Interviewer: The target is a polymerase nucleotidyl transferase domain-containing protein from Bacillota, possibly just one domain: MCDKTQLDIILRQISDYSKELFGDKFKNIILYGSCARGDYDEESDIDIMIMVDMPKDELYKYRKFITDFCADLDLENNVFLSPKLQSLPFFNEWKNTLPFYQNVIKDGVLYA

The starting antibody Fv has heavy (HC) and light (LC) chains, each numbered sequentially: VH: QVQLVQSGAEVKKPGASVKVSCKASGYDFDYYFMHWVRQAPGQGLEWIGKILPLLESTHFNQKFEDRATLTVDRSTSTVYMELSSLRSEDTAVYYCAKQTPFYLKYWGQGTTVTVSS VL: DIQMTQSPSSLSASVGDRVTITCRTSGNVGIDLAWYQQKPGKAPKLLIYNANRLADAVPSRFSGSGSGTDYTLTISSLQPEDFATYYCQHSKQDPWTFGGGTKVEIK

Here is the predicted structure of the unmutated complex.
Amino acid sequence: MCDKTQLDIILRQISDYSKELFGDKFKNIILYGSCARGDYDEESDIDIMIMVDMPKDELYKYRKFITDFCADLDLENNVFLSPKLQSLPFFNEWKNTLPFYQNVIKDGVLYA
Amino acid sequence: QVQLVQSGAEVKKPGASVKVSCKASGYDFDYYFMHWVRQAPGQGLEWIGKILPLLESTHFNQKFEDRATLTVDRSTSTVYMELSSLRSEDTAVYYCAKQTPFYLKYWGQGTTVTVSS
Amino acid sequence: DIQMTQSPSSLSASVGDRVTITCRTSGNVGIDLAWYQQKPGKAPKLLIYNANRLADAVPSRFSGSGSGTDYTLTISSLQPEDFATYYCQHSKQDPWTFGGGTKVEIK
Repeated sequence: MCDKTQLDIILRQISDYSKELFGDKFKNIILYGSCARGDYDEESDIDIMIMVDMPKDELYKYRKFITDFCADLDLENNVFLSPKLQSLPFFNEWKNTLPFYQNVIKDGVLYA
Repeated sequence: QVQLVQSGAEVKKPGASVKVSCKASGYDFDYYFMHWVRQAPGQGLEWIGKILPLLESTHFNQKFEDRATLTVDRSTSTVYMELSSLRSEDTAVYYCAKQTPFYLKYWGQGTTVTVSS
Repeated sequence: DIQMTQSPSSLSASVGDRVTITCRTSGNVGIDLAWYQQKPGKAPKLLIYNANRLADAVPSRFSGSGSGTDYTLTISSLQPEDFATYYCQHSKQDPWTFGGGTKVEIK
């Protein structure tokens, strides 16, 4: 797992790439899981949620763009990124019901 | 092994257009930006623009926005750069380059375009 | 647009010399800075990415440093194959821009 400075750089790079893919529909990056709580180790995944203002069923075609980009970052930085491409409309509809989304709201750290 | 192979040298007159091709292999062509950069004789490198093949989204340096066109043929993994209304100052070597992730690691061999009156 | 000012524009050096090339940016580019080597008739070759990281198969005599608006490429002990032109480049925003280049010539 990278240090705080390296993590911040990686998250900004993912944010910049997301802006190129989605334009104004890209909203933000949320760090969650052990990295957001501060209880990570070297083997921990970096769990990130990429929030996009698109319907869920339109968003899946972009997943390979994100996973390929993050795989390149994994190799360059020796980290394990675990990106999740998230529909904002779907998240807002279910955030008060689904435990996973509630945990992201509770523990998540907003980046860009 | 990522490879970018460009079309051959071109000689054009002022006012004409040129279309340079860049054939890619060794990676998932659809999912990575392809950039175009040129270099006039004895000069530095100048960014022209980029295209993302699957989406056909294009971004240009404002200097070239009204004269440059980027297109793709996804079936042959080829990007085309067309520059219209050529002037003598467009004489340059034109390169394609693959973005990975924020820098240009893989470059084509370059295509010399000569614009002479 | 972010302007890239490289200095010097050229220099003469001998094998074994320490060479330092600077790049100043008109706006903060953070770590979104790369260095390229170019030999006559060849495409540029990536040397340094993310301001200070060596690209694959680049000798350790090359190093990059700096942040914000001031960046440096250093060749600790110049070798015969290092006589080339060097360019900095930012990828912070569109358009991506390159420095004017620094030609390193044999003395």

How does it sit?

Designer: Every structure and outcome here comes from computation, not measurement. The antibody lies against target helices. HC CDR1 and CDR2 cover the target's Phe65, while HC CDR3 reaches Phe69 and Leu73. Acidic target residues, including Glu20, Asp72 and Glu76, supply polar contacts.

Interviewer: Which way does predicted binding move with HC p.Phe102Leu/LC p.Ile31Thr?

Designer: Downward. In the reference, our best design so far, HC Phe102 rests against the target's Gln13, Asp16 and Phe69, and LC Ile31 against Ile9. Both replacements are smaller and may leave gaps, but this candidate has no reliable pose.

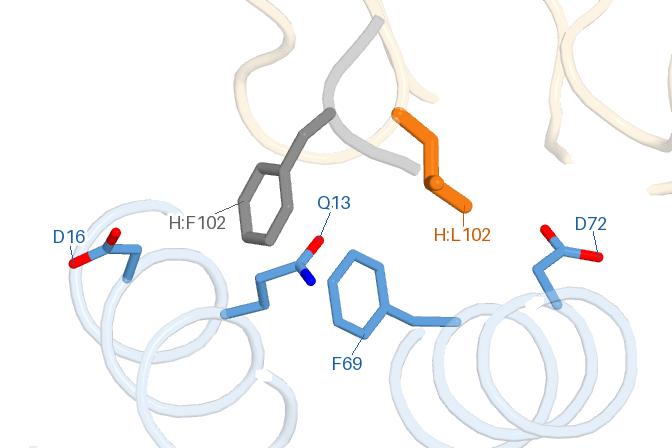
HC p.Phe102Leu near Gln13, Asp16, Phe69 and Asp72, with the old side chain gray, the new orange and target residues blue. These views use one predicted model apiece and draw its polar contacts as dashes; the discussion ignores those that don't recur across predictions.

Interviewer: Claim: HC p.Phe33Gly/p.Pro101Asp beats the reference. Agree?

Designer: Disagree; predicted binding is far worse. The pose is uncertain, but glycine removes the CDR1 ring lying against the target's Glu20, and aspartate brings negative charge toward Phe69, Leu73 and Glu76. Either could hurt.

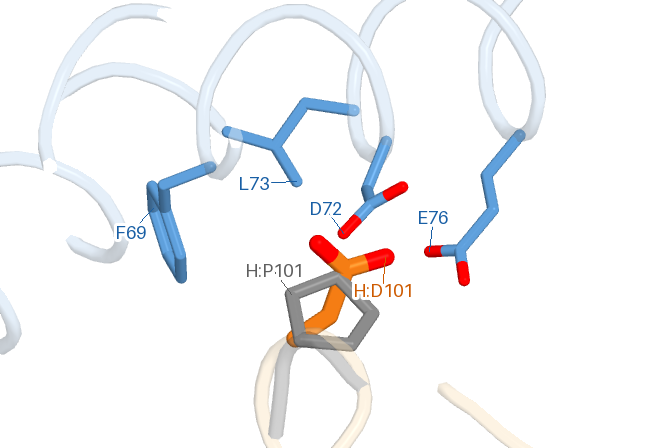
HC p.Pro101Asp laid onto the earlier pose, near target Phe69, Asp72, Leu73 and Glu76.

Interviewer: True or false: HC p.Lys50Asn costs binding.

Designer: True, the predicted loss is large. This CDR2 lysine forms a salt bridge with the target's Glu20. Asparagine is shorter and neutral, so losing that bridge is the likely cause, though the new arrangement is unresolved.

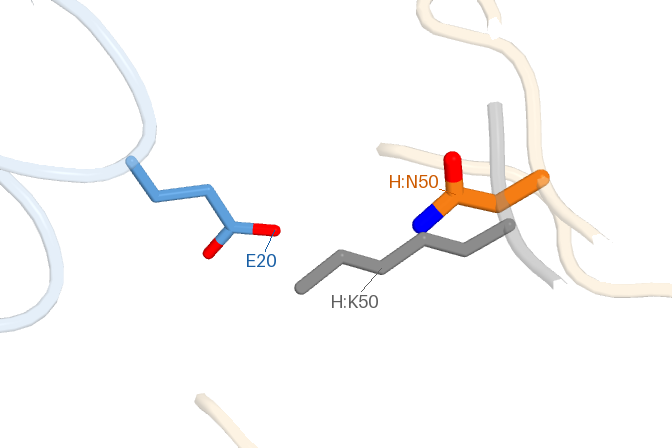
HC p.Lys50Asn beside target Glu20.

Interviewer: Should I worry about HC p.Asp30Asn/p.Tyr32Glu?

Designer: Yes, binding is predicted to worsen sharply. In CDR1, Asp30 only grazes the target's Phe65, while Tyr32 hydrogen-bonds to Asp72. No dependable pose emerges, but glutamate could be repelled by the target's Asp68 and Asp72.

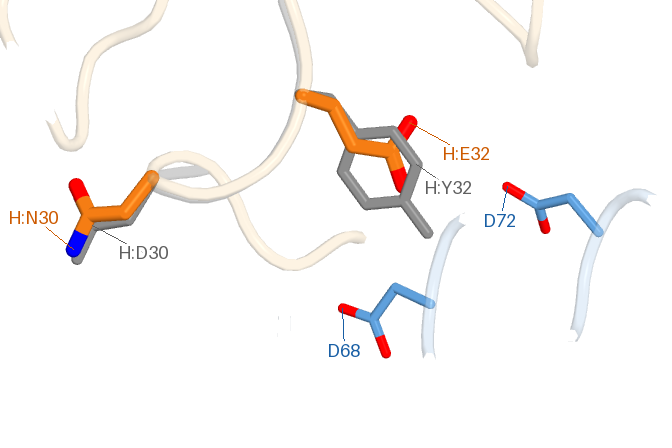
HC p.Asp30Asn/p.Tyr32Glu laid onto the earlier pose, near target Asp68 and Asp72.

Interviewer: Does HC p.Leu52Ile/p.Gln99Arg enhance binding?

Designer: Yes, greatly, by prediction, and it becomes the reference. Isoleucine keeps leucine's contact with the target's Phe65. In CDR3, glutamine hardly reaches the target's Glu20, whereas the longer, positive arginine forms a salt bridge. That plausibly outweighs a lost hydrogen bond from LC Arg53 to target Asn77, though this candidate cannot separate the mutations.

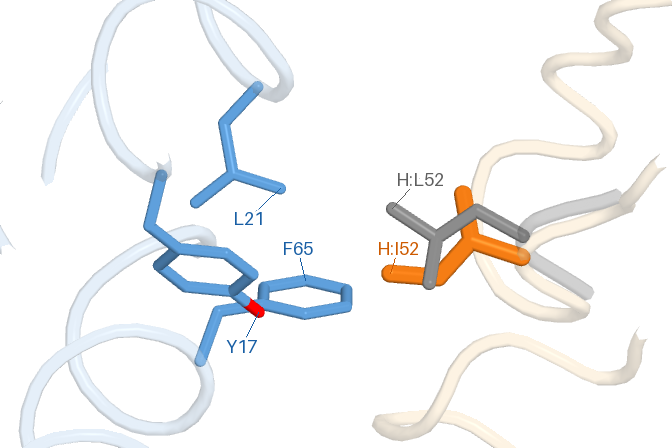
HC p.Leu52Ile among target Tyr17, Leu21 and Phe65.

Interviewer: What direction does HC p.Arg99Ser take?

Designer: Steeply downward in the prediction. Serine lacks the reach and charge to bridge to the target's Glu20, and the pose becomes uncertain. This lone mutation supports a role for arginine.

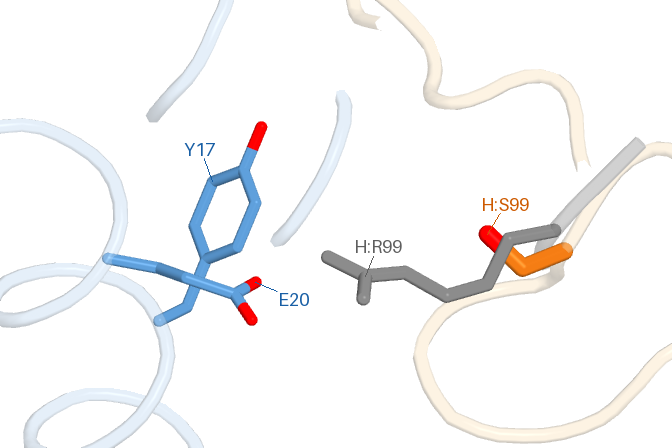
HC p.Arg99Ser near target Tyr17 and Glu20.

Interviewer: I claim HC p.Ile52Trp/p.Pro101His is an improvement.

Designer: I disagree; modelled binding is much weaker. Ile52 touches the target's Phe65, and Pro101 its Phe69 and Glu76. Tryptophan might crowd the former site, or polar histidine suit the latter poorly. Without a trustworthy pose, neither can be singled out.

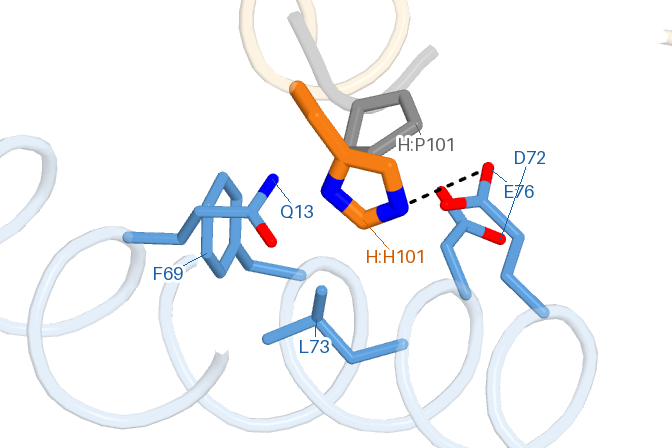
HC p.Pro101His near target Gln13, Phe69, Asp72, Leu73 and Glu76.

Interviewer: True or false: HC p.Tyr32Leu/p.Pro101Leu sacrifices binding.

Designer: False; it gains predicted binding and is the new reference. Position 32 gives up its contact, by now with the target's Asp68. Leu101 retains proline's contacts with Phe69 and Glu76 and adds Asp72 and Leu73. Fuller hydrophobic packing may explain the gain, although neither mutation is isolated.

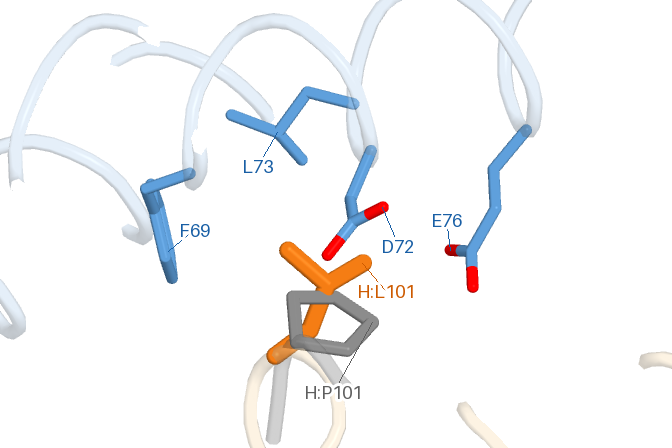
HC p.Pro101Leu against target Phe69, Asp72, Leu73 and Glu76.

Interviewer: Might HC p.Arg99Tyr/p.Tyr103His wreck things?

Designer: Yes, expect much poorer binding. Tyrosine cannot replace arginine's salt bridge to the target's Glu20, and the shorter histidine may miss Tyr103's hydrogen bond to Glu76. The pose is too uncertain to confirm this.

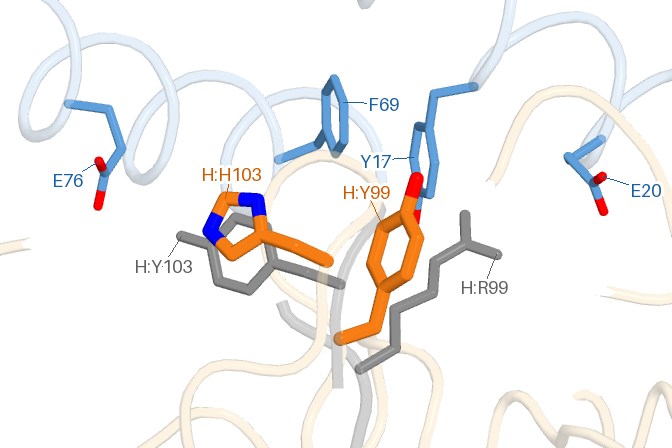
HC p.Arg99Tyr/p.Tyr103His near target Tyr17, Glu20, Phe69 and Glu76.

Interviewer: Does HC p.Leu101Arg/LC p.Asn50Asp help?

Designer: No, it greatly reduces predicted binding. Arg101 still covers the target's Phe69, Asp72 and Leu73, and gains a hydrogen bond to Gln13 and a salt bridge to Glu76. LC Arg53 also regains target Asn77. But LC position 50, in CDR2, goes from glancing contact to a negative charge beside Glu76. That repulsion, or burying arginine against hydrophobic residues, may outweigh the new bonds.

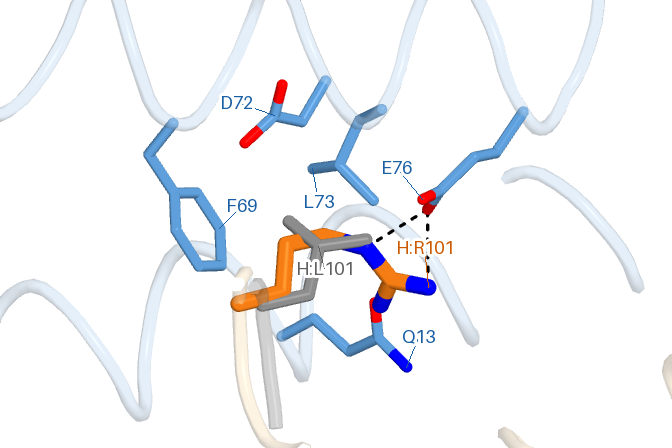
HC p.Leu101Arg near target Gln13, Phe69, Asp72, Leu73 and Glu76.

Interviewer: Up or down for LC p.Asp94Tyr?

Designer: Up: predicted binding improves, and we carry it forward. This CDR3 aspartate sits near the target's Glu20, like charge against like. Tyrosine instead packs there and hydrogen-bonds, probably replacing repulsion with attraction. Elsewhere, HC Tyr27 gains a hydrogen bond to target Asp68 and HC Phe33 reaches Phe65, while HC Asp28 loses its Lys64 salt bridge but escapes Asp68's charge.

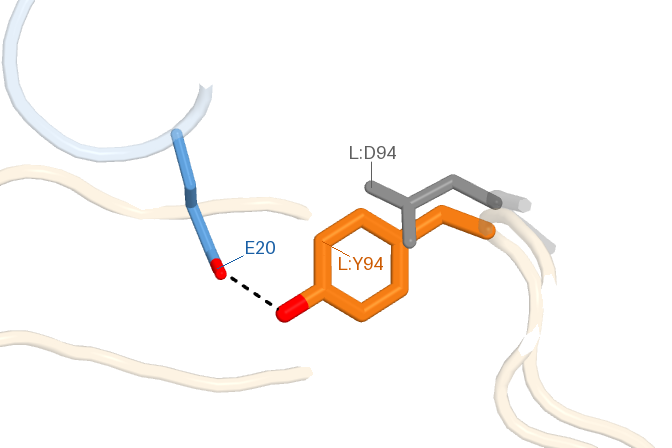
LC p.Asp94Tyr beside target Glu20.

Interviewer: Would you agree that HC p.Arg99Ser/p.Leu101Phe outdoes the reference?

Designer: No, it is predicted to bind far worse. The bridge to the target's Glu20 disappears, and Phe101 lies against Asp16, Tyr17 and Glu20, away from leucine's site. HC Leu55 and Tyr103 lose their holds on Phe65 and Glu76, though HC Tyr31 gains a bond to Lys61's backbone. Serine already fares badly without phenylalanine, so the ring's effect is unclear.

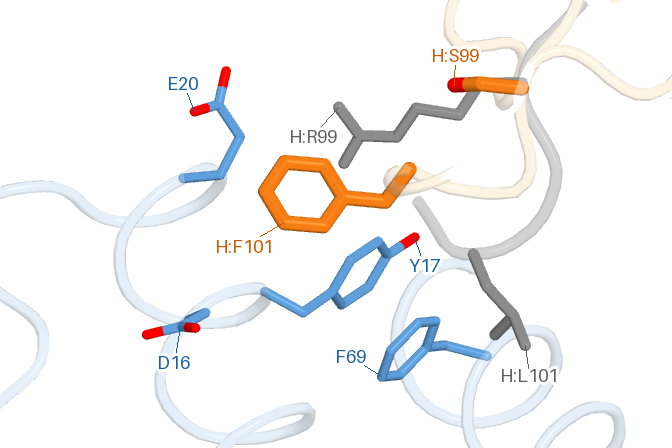
HC p.Arg99Ser/p.Leu101Phe near target Asp16, Tyr17, Glu20 and Phe69, with the old binder laid onto the new pose.

Interviewer: True or false: HC p.Tyr31Leu gives up some binding.

Designer: True, according to the prediction. Leucine still touches the target's Lys64 and Phe65 and adds Asp68, but HC Asp28 loses contact with Lys64, and HC Leu55 with Phe65. The broad ring may help seat its neighbors.

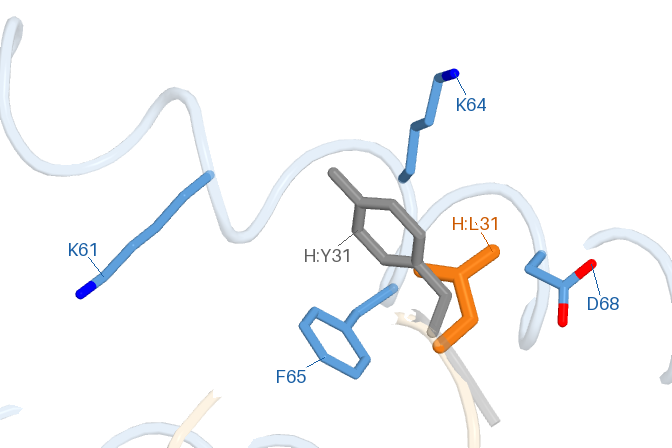
HC p.Tyr31Leu near target Lys61, Lys64, Phe65 and Asp68.

Interviewer: Is HC p.Arg99Gln/LC p.Tyr94Asp cause for concern?

Designer: Yes, computed binding drops heavily. These reversions strip the target's Glu20 of arginine's bridge and tyrosine's hydrogen bond, and put a negative charge back beside it. HC Asp28 recovers its bridge to target Lys64, but HC Tyr27 and Phe33 lose contacts.

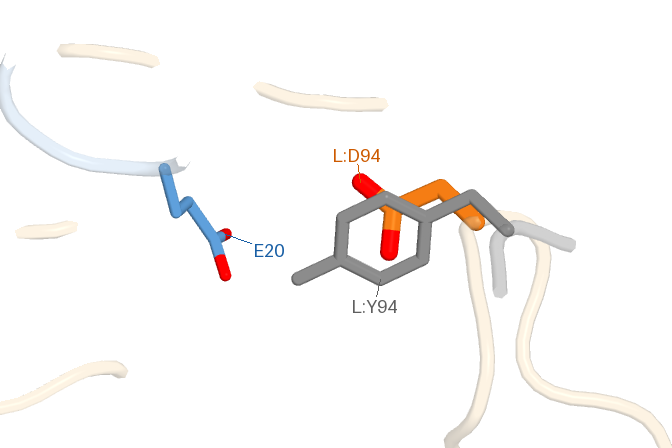
LC p.Tyr94Asp beside target Glu20.

Interviewer: Does HC p.Phe102Pro/LC p.Arg53Leu strengthen binding?

Designer: No, predicted binding falls a long way, with no convincing pose. Proline probably cannot cover the target's Gln13, Asp16, Tyr17 and Phe69 as phenylalanine does. In LC CDR2, leucine cannot make arginine's hydrogen bonds to target Asn77 and the Glu76 backbone.

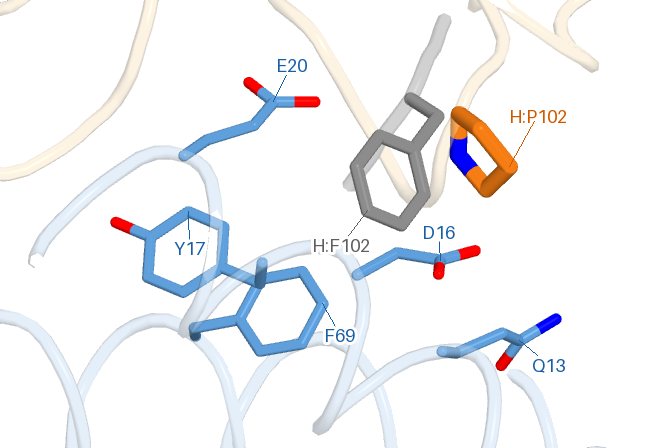
HC p.Phe102Pro near target Gln13, Asp16, Tyr17, Glu20 and Phe69.

Interviewer: And the direction for HC p.Tyr27Arg?

Designer: No clear change is predicted, so the reference stays. Tyrosine's hydrogen bond to the target's Asp68 goes, and arginine finds no lasting partner. HC Asp28 regains its Lys64 bridge, perhaps compensating, though it again approaches Asp68.

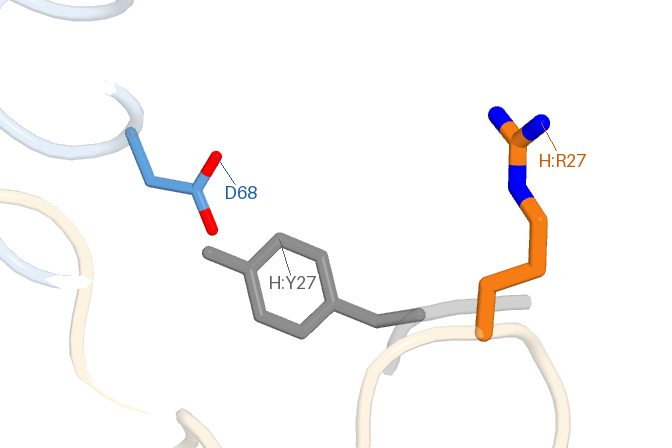
HC p.Tyr27Arg near target Asp68.

Interviewer: Which design comes out best?

Designer: The one carrying HC p.Tyr32Leu/p.Leu52Ile/p.Gln99Arg/p.Pro101Leu and LC p.Asp94Tyr. Its modelled interface is confident, and its predicted binding far exceeds the start's: VH: QVQLVQSGAEVKKPGASVKVSCKASGYDFDYLFMHWVRQAPGQGLEWIGKIIPLLESTHFNQKFEDRATLTVDRSTSTVYMELSSLRSEDTAVYYCAKRTLFYLKYWGQGTTVTVSS VL: DIQMTQSPSSLSASVGDRVTITCRTSGNVGIDLAWYQQKPGKAPKLLIYNANRLADAVPSRFSGSGSGTDYTLTISSLQPEDFATYYCQHSKQYPWTFGGGTKVEIK

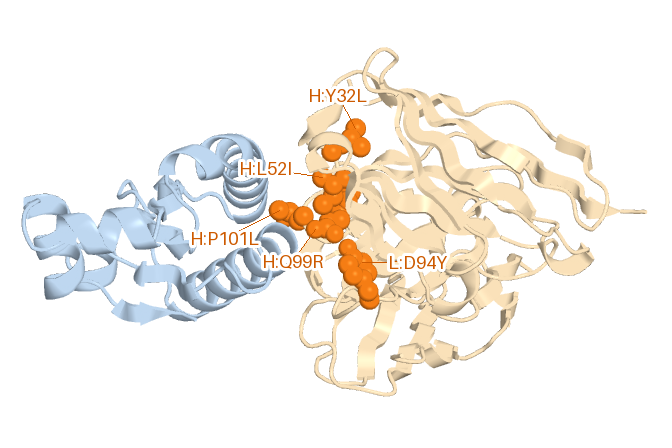
The final complex, target pale blue and binder pale orange, with side chains differing from the start as orange spheres.

Interviewer: What does this target want?

Designer: The predictions favor surrounding its Glu20 with positive charges at HC 50 and 99 and a tyrosine at LC 94. Around its Phe65, they favor an aromatic ring at HC 31 and retain compact hydrophobics at HC 52, 54 and 55. Around its Phe69, they favor leucine at HC 101 and phenylalanine at HC 102, with hydrogen-bond donors at HC 103 and LC 53 for Glu76 and Asn77, although that evidence comes from paired mutations. HC 27 appears more tolerant.

They discourage adding acidic side chains beside the target's carboxylates, shrinking the main packing residues, and assuming that an extra salt bridge always pays.